Mutations in a minibinder directed at Sphingomonas thioredoxin

Target, thioredoxin from Sphingomonas: MTDLRDDEDFAALLAAAGDVPVVIDFWAPWCVPCKTMTPLAEALAADFAESTHFVKVDIDAAPELAARFGVRGVPTFLRLENGSETARLTGLTTRTRLAALFEGDAA

Starting design, a 67-residue minibinder: SEDEREVKELMYEYNVKRGYSEDLIRRSMAGVEDEDVFKDFSKKDFEDIKKIVRELIKEYEEEQANQ

Computed backbone of the complex, before any changes:
């Protein structure tokens, strides 16, 4: 899956997504909790592929994007709707909570 | 809990095997240090996470053995 590298990639993503929600996985290669979440996030992304875009941001490779969204720690999963943040999950989480993020049920 | 301790120990082991500095390990582990992180974890959630970390450790060890 393609990692966003900068604001230009992000702008292109928003243009392509239109009204389709986007879930962003902020991660880092050194982040072990992130690595444990990757298989779960990718499975959910596949399950919701027709209704939700999924992208990743390596916070070391794209620090400006991490700063733009106020991401201070990883993992962080961010939901955007029409370019606006509607939910986020910080830290290791469950499949159920992550699925709710993809569904848009901010329980 | 015992499951929380086991998850953290496995993650710490993986970080150490990869040769990360103490500062980087601290940063890596920050995502699991909040006591509320595991509040909603089921037994299956704990077992799934442990399985993934054990696989990561095994993969790293196999890579090192082949060098």
């Amino acid at each position: 899956m393609t990692d966003l590298r900068d604001d230009e990639d992000f702008a292109a993503l928003l243009a392509a997504a239109g009204d389709v929600p986007v879930v962003i996985d902020f991660w880092a290669p050194w982040c072990v909790p992130c690595k444990t979440m990757t298989p779960l996030a990718e499975a959910l992304a596949a399950d919701f592929a027709e209704s939700t875009h999924f992208v990743k941001v390596d916070i070391d490779a794209a620090p400006e994007l991490a700063a733009r969204f106020g991401v201070r720690g990883v993992p962080t999963f961010l939901r955007l709707e029409n370019g606006s943040e509607t939910a986020r999950l910080t830290g290791l989480t469950t499949r159920t909570r992550l699925a709710a993020l993809f569904e848009g049920d901010a329980a | 809990s015992e499951d929380e301790r086991e998850v953290k120990e496995l993650m710490y082991e993986y970080n150490v095997k990869r040769g990360y500095s103490e500062d980087l390990i601290r940063r890596s582990m920050a995502g699991v240090e909040d006591e509320d992180v595991f509040k909603d974890f089921s037994k299956k959630d704990f077992e799934d996470i442990k399985k993934i970390v054990r696989e990561l450790i095994k993969e790293y060890e196999e890579e090192q053995a082949n060098q």

The site includes target W30, in a loop beside the catalytic cysteines, and the helix that follows, bearing V32, P33, K35 and T36. A second stretch runs from target T90 through the L92–T94 loop to helical R95 and R97. The binder meets these with three helices and their connecting loops. Residues belong to the binder unless labelled as the target's, and the parent is the best design so far. All structures and binding effects described here are computational predictions, not measurements.

1. R18E with S28E, compared with the starting design, is predicted to reduce affinity. In helix 1, E18 trades a backbone hydrogen bond to target P29 and an unfavorable proximity to target K35 for a salt bridge with that lysine. In helix 2, S28 hydrogen-bonds to the backbone of target W30 and V32, whereas E28 keeps only the latter bond. G31 and V32 also lose contact with target L92, suggesting that glutamate crowds a close approach. The starting design remains the parent.

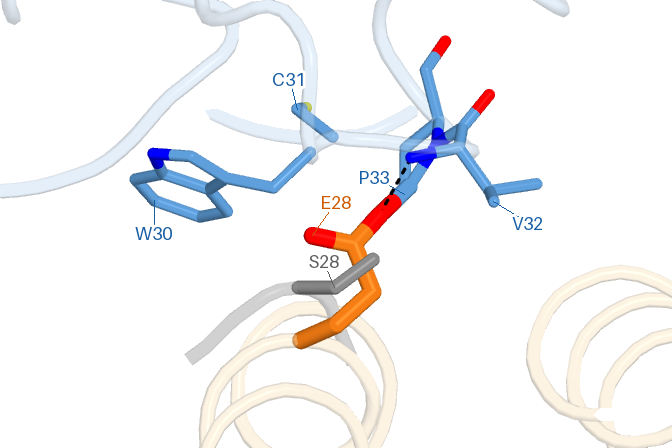
S28E beside target W30, C31, V32 and P33, with the old side chain gray, the new one orange and target residues blue. Throughout, dashed lines are the polar contacts of just the one model drawn; the description keeps to bonds found in a majority of the models.

2. Versus the parent, S28L with D45T and I49S is predicted to bind far worse. No reliable complex emerges. Leucine cannot make the side-chain hydrogen bonds of S28, while the helix 3 mutations alter the residue against target T94 and shrink the hydrophobic one against target T36. Any of these could contribute, and none is kept.

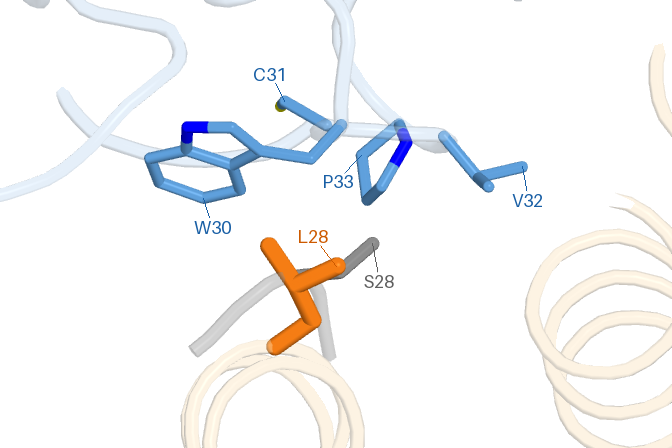
S28L laid onto the parent's pose, near target W30, C31, V32 and P33.

3. V37N and F41Y have a joint predicted consequence for complex formation: a gain. Both lie in the loop between helices 2 and 3. N37 still rests on target L92 and adds a hydrogen bond to its backbone. Y41 preserves the ring's packing on target L92, T93 and T94, and hydrogen-bonds to the T93 backbone. Each thus adds a polar contact without giving up packing, although their shares of the gain are unresolved. This design becomes the parent.

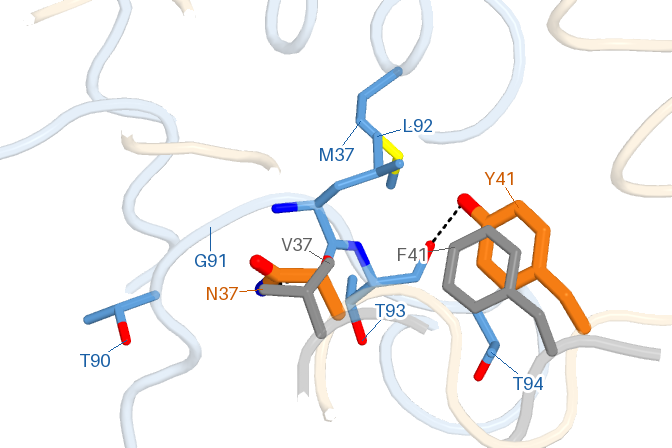
F41Y and V37N with target M37 and T90 through T94.

4. Y14W, D40H and Y41T modify the binder next, and its predicted affinity falls. In helix 1, W14 keeps the contact with target V32 and also reaches target K35. D40 only grazes target T94, and H40 has no lasting partner. T41 retains target T94 but gives up L92, T93 and the hydrogen bond, a plausible cost that new packing by M11 and N15 may not offset. The parent is retained.

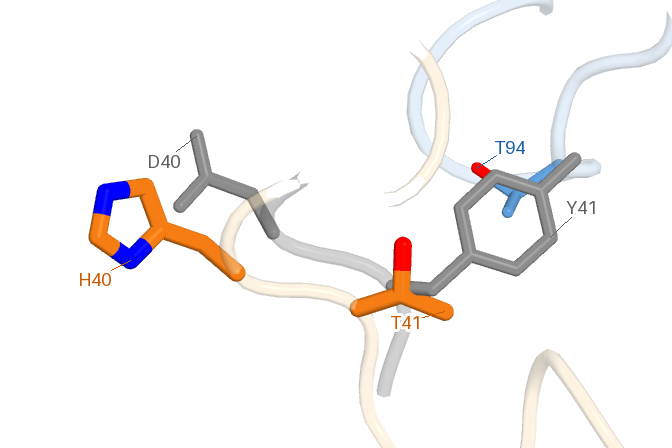
Y41T and D40H near target T94, with the old binder laid onto the new pose.

5. M11E with Y20F, compared with the parent, is predicted to reduce affinity sharply. The binder has no dependable placement. M11, in helix 1, covers target V32 and P33, a nonpolar surface likely to suit a carboxylate poorly. Y20, in the first loop, lies against target W30, and phenylalanine keeps its ring but lacks the hydroxyl. M11E is the likelier cause on chemical grounds, but it is not isolated. Both are discarded.

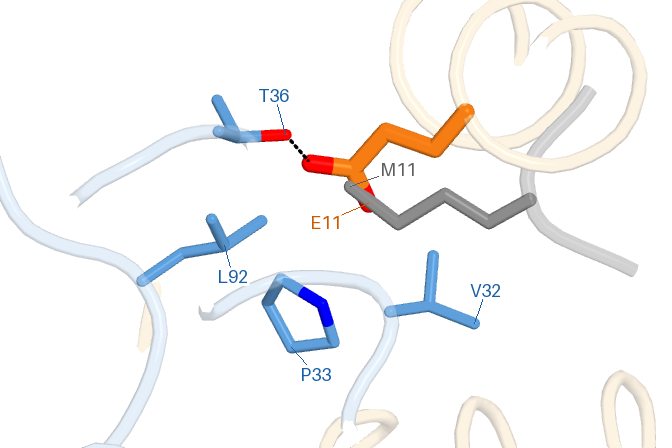
M11E with target V32, P33, T36 and L92.

6. Versus the parent, N37D with Y41V is expected to bind much more weakly. D37 loses the hydrogen bond to target L92 and hardly reaches that residue. V41 touches only target T94, without the tyrosine's broad packing or its bond to target T93. The backbone hydrogen bond between G31 and target L92 also disappears, consistent with a general loosening along this target loop. Neither mutation is kept.

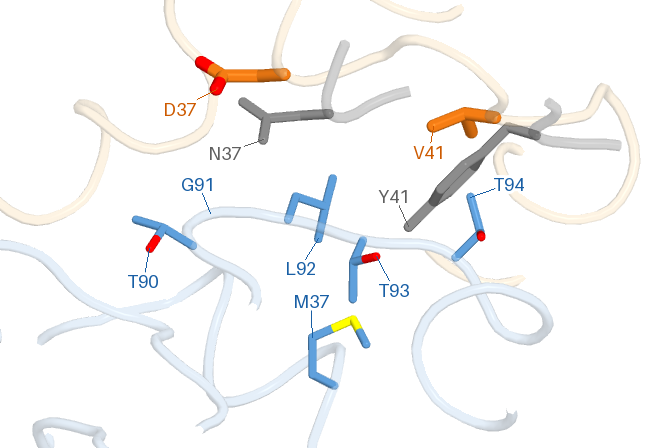
Y41V and N37D with target M37 and T90 through T94.

7. For R27I, the predicted effect on complex formation is a loss. Both side chains pack on target W30 from helix 2, so the contacts explain little. Arginine can lay its positive charge over an indole ring, which isoleucine cannot, and R18 now sits near the like charge of target K35. Either might contribute. R27 stays.

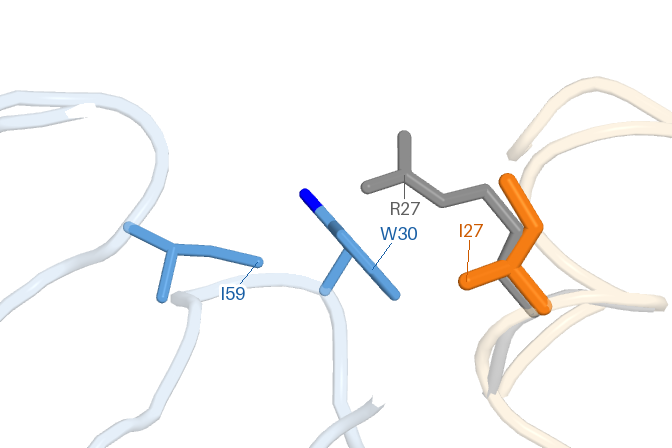
R27I with target W30 and I59.

8. When L24W is introduced, predicted affinity drops steeply. L24, in helix 2, packs on target W30 alongside Y20, R27 and S28. The variant yields no trustworthy complex, so its contacts are unknown, but a second bulky indole may not fit in this well-occupied space. L24 is retained.

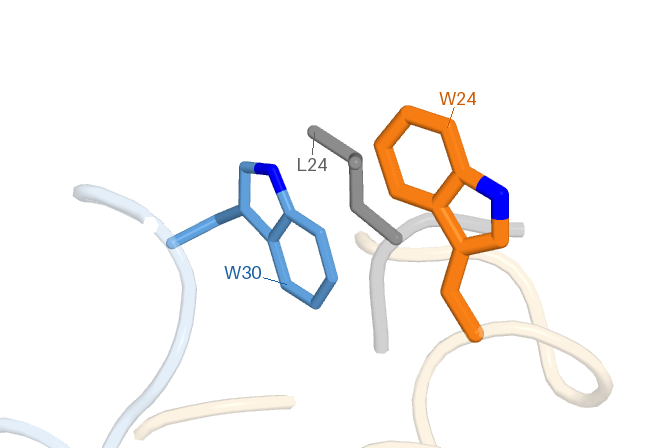
L24W beside target W30.

9. N15M, D36E and I49V together are predicted to enhance affinity relative to the parent. In helix 1, N15 only brushes target W30 and V32, whereas M15 packs on that valine. In the second loop, D36 has no consistent partner, but E36 forms a salt bridge with target R97 and hydrogen-bonds to it through its own backbone. V49 keeps target T36 while releasing L92, and Y20 gains a hydrogen bond to the target W30 backbone. Added nonpolar cover and charge pairing could both help. All three mutations enter the new parent.

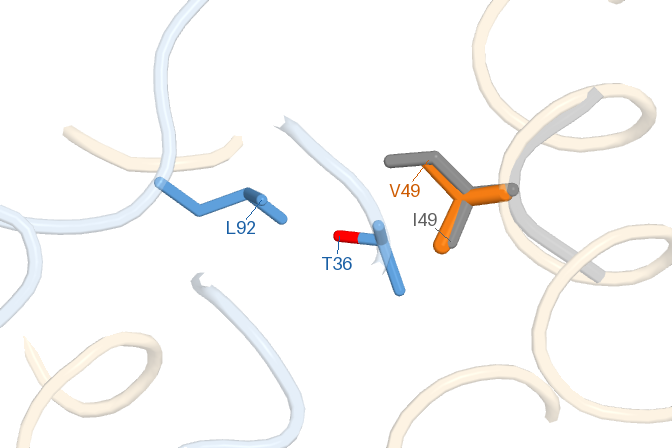
I49V with target T36 and L92.

10. Versus the parent, K39R is predicted to bind about equally well. This loop position remains positive and close to the like charge of target R97. The R39 backbone gains a hydrogen bond to that arginine while E36 loses both of its interactions with it, so the changes may roughly cancel. K39 is kept.

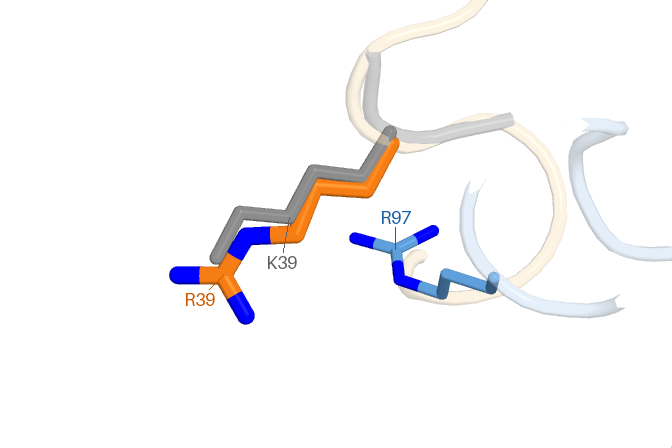
K39R near target R97.

11. Y14K, E36K and N37S carry a combined predicted consequence for binding: a large loss. No credible pose is found. Y14K removes a ring from target V32, and E36K reverses the charge that pairs with target R97. Serine may be too short to replace N37, which in this parent bonds to the backbone of target T90 and L92 and packs on G91 and L92. The effects cannot be separated, and the parent stands.

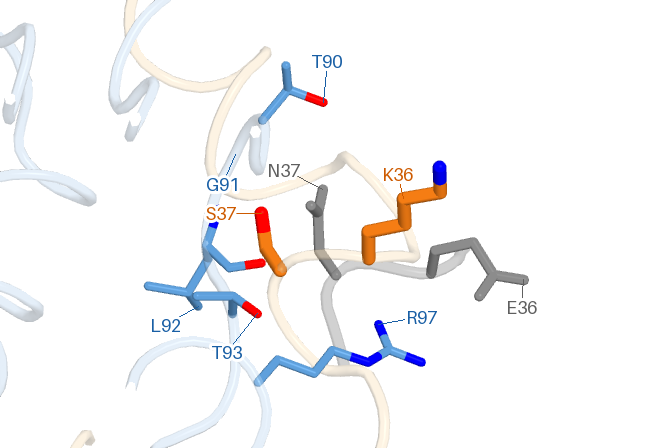
N37S and E36K laid onto the parent's pose, near target T90 through T93 and R97.

12. With D45E, the binder's predicted affinity rises. In the parent, D45 in helix 3 makes no persistent target contact. Glutamate, with the same charge and one more methylene, packs on target T94 and hydrogen-bonds to the backbone of target R95, so reach appears to be the advantage. E36 loses its interactions with target R97, and K39 no longer sits near that charge. This design becomes the parent.

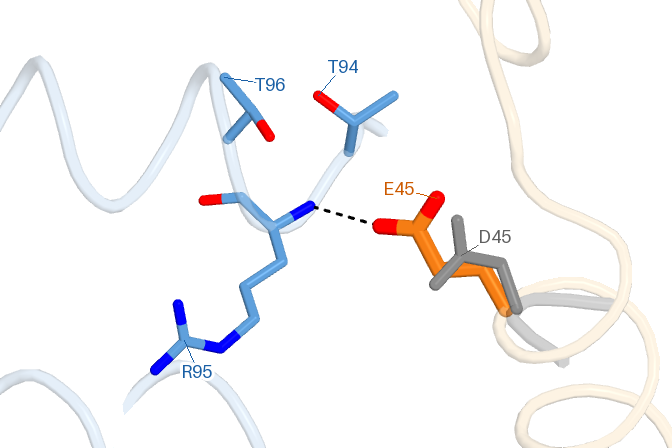
D45E with target T94, R95 and T96.

13. L24E with S28G, compared with the parent, is predicted to weaken binding. E24 still lies on target W30 but brings a charge to its ring. G28 has no hydroxyl to bond to the backbone of target W30 and V32, and makes only glancing contact. Y20 shifts its hydrogen bond from target W30 to P29. A poorer fit around the tryptophan is the likely cost, and both mutations are dropped.

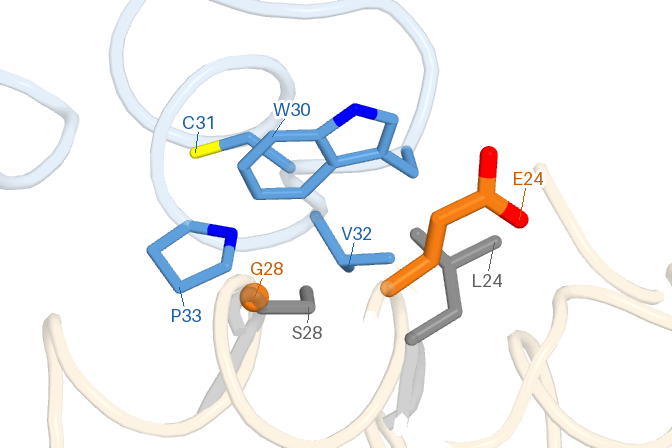
S28G and L24E with target W30, C31, V32 and P33.

14. Versus the parent, N37D alone is predicted to bind far worse. The hydrogen bonds to the backbone of target T90 and L92 vanish, and firm packing fades to slight contact. Aspartate matches asparagine in size but is charged and cannot donate a hydrogen bond, which probably leaves it mismatched against backbone carbonyls. This mutation could by itself account for the outcome of design 6. N37 stays.

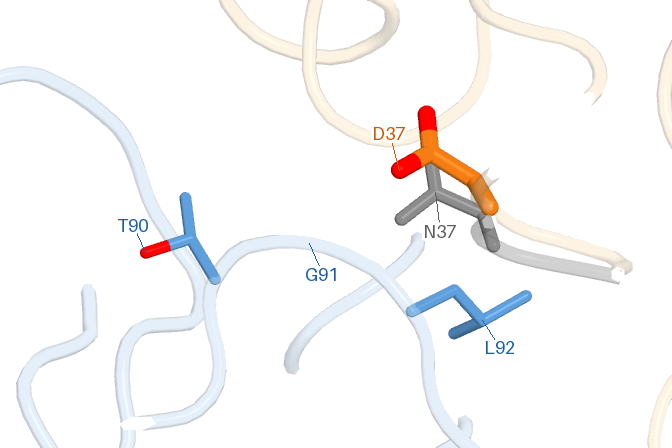
N37D with target T90, G91 and L92.

15. The computed consequence of E45Y for complex formation is a severe loss. The binder cannot be placed with confidence. Tyrosine removes the carboxylate that bonds to the target R95 backbone, and its rigid ring may not fit where glutamate lies along target T94. E45 is retained.

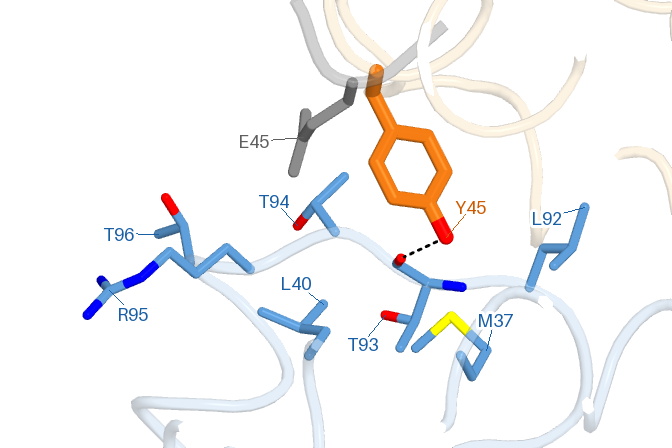
E45Y with target M37, L40 and L92 through T96.

16. E45L and L56F alter helix 3, and predicted affinity falls markedly. The pose shifts: position 45 moves from target T94 and R95 to V32 and P33, while position 56 leaves target K35 for L40, T94 and R95. M11 loses target V32, and Y20 loses target W30. Removing the polar anchor at 45, enlarging 56, or both may favor this rearrangement. Neither is kept.

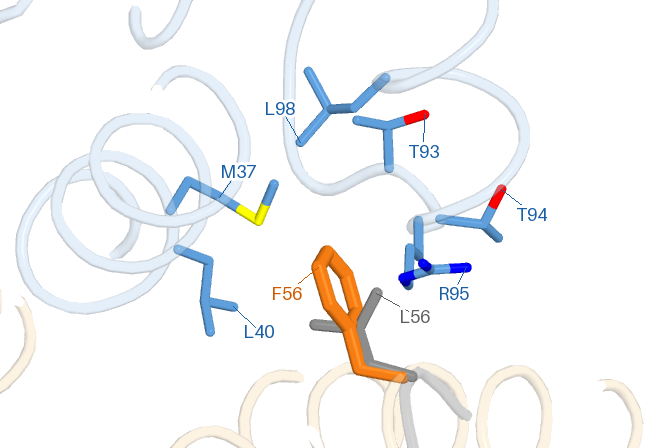
L56F with target M37, L40, T93, T94, R95 and L98, with the old binder laid onto the new pose.

Design 12 is the best overall, carrying N15M, D36E, V37N, F41Y, D45E and I49V. Its interface is modelled with confidence, and it is predicted to bind far better than the starting design.

Final sequence: SEDEREVKELMYEYMVKRGYSEDLIRRSMAGVEDEENFKDYSKKEFEDVKKIVRELIKEYEEEQANQ

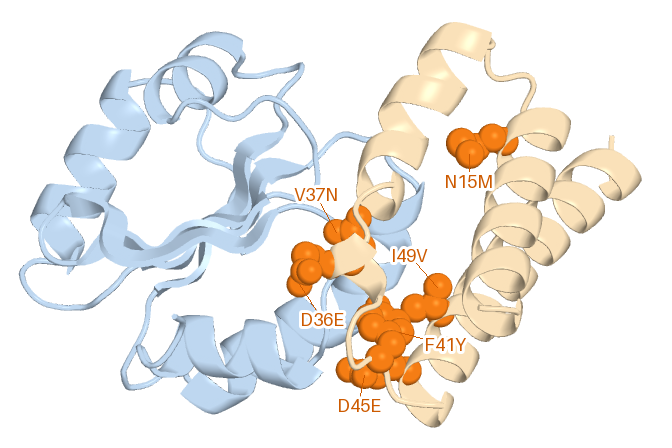
The final complex, with the target pale blue, the binder pale orange and side chains that differ from the start as orange spheres.

The predictions favor close-fitting cover of the target's exposed hydrophobic residues. Y20, L24 and R27 surround target W30, with a small hydrogen-bonding serine at 28. M11, Y14 and M15 cover target V32, binder V32 and F38 meet target L92, and aliphatic V49, I52 and L56 lie along the target helix at K35 and T36.

They also favor hydrogen bonds to the backbone of the target's T90–R95 stretch, made by G31, a neutral amide at 37, a tyrosine at 41 and a carboxylate with glutamate's reach at 45. Target R97 pairs with D40 in the final model, but its partners vary between designs, and the E36 salt bridge appears dispensable.

The clearest changes to avoid, each predicted to be harmful alone, are aspartate at 37, tryptophan at 24, tyrosine at 45 and isoleucine at 27. Designs that replace S28, shrink Y41 or put charge at 11, 14 or 24 also fare worse in the predictions, although those mutations appear only in combination with others.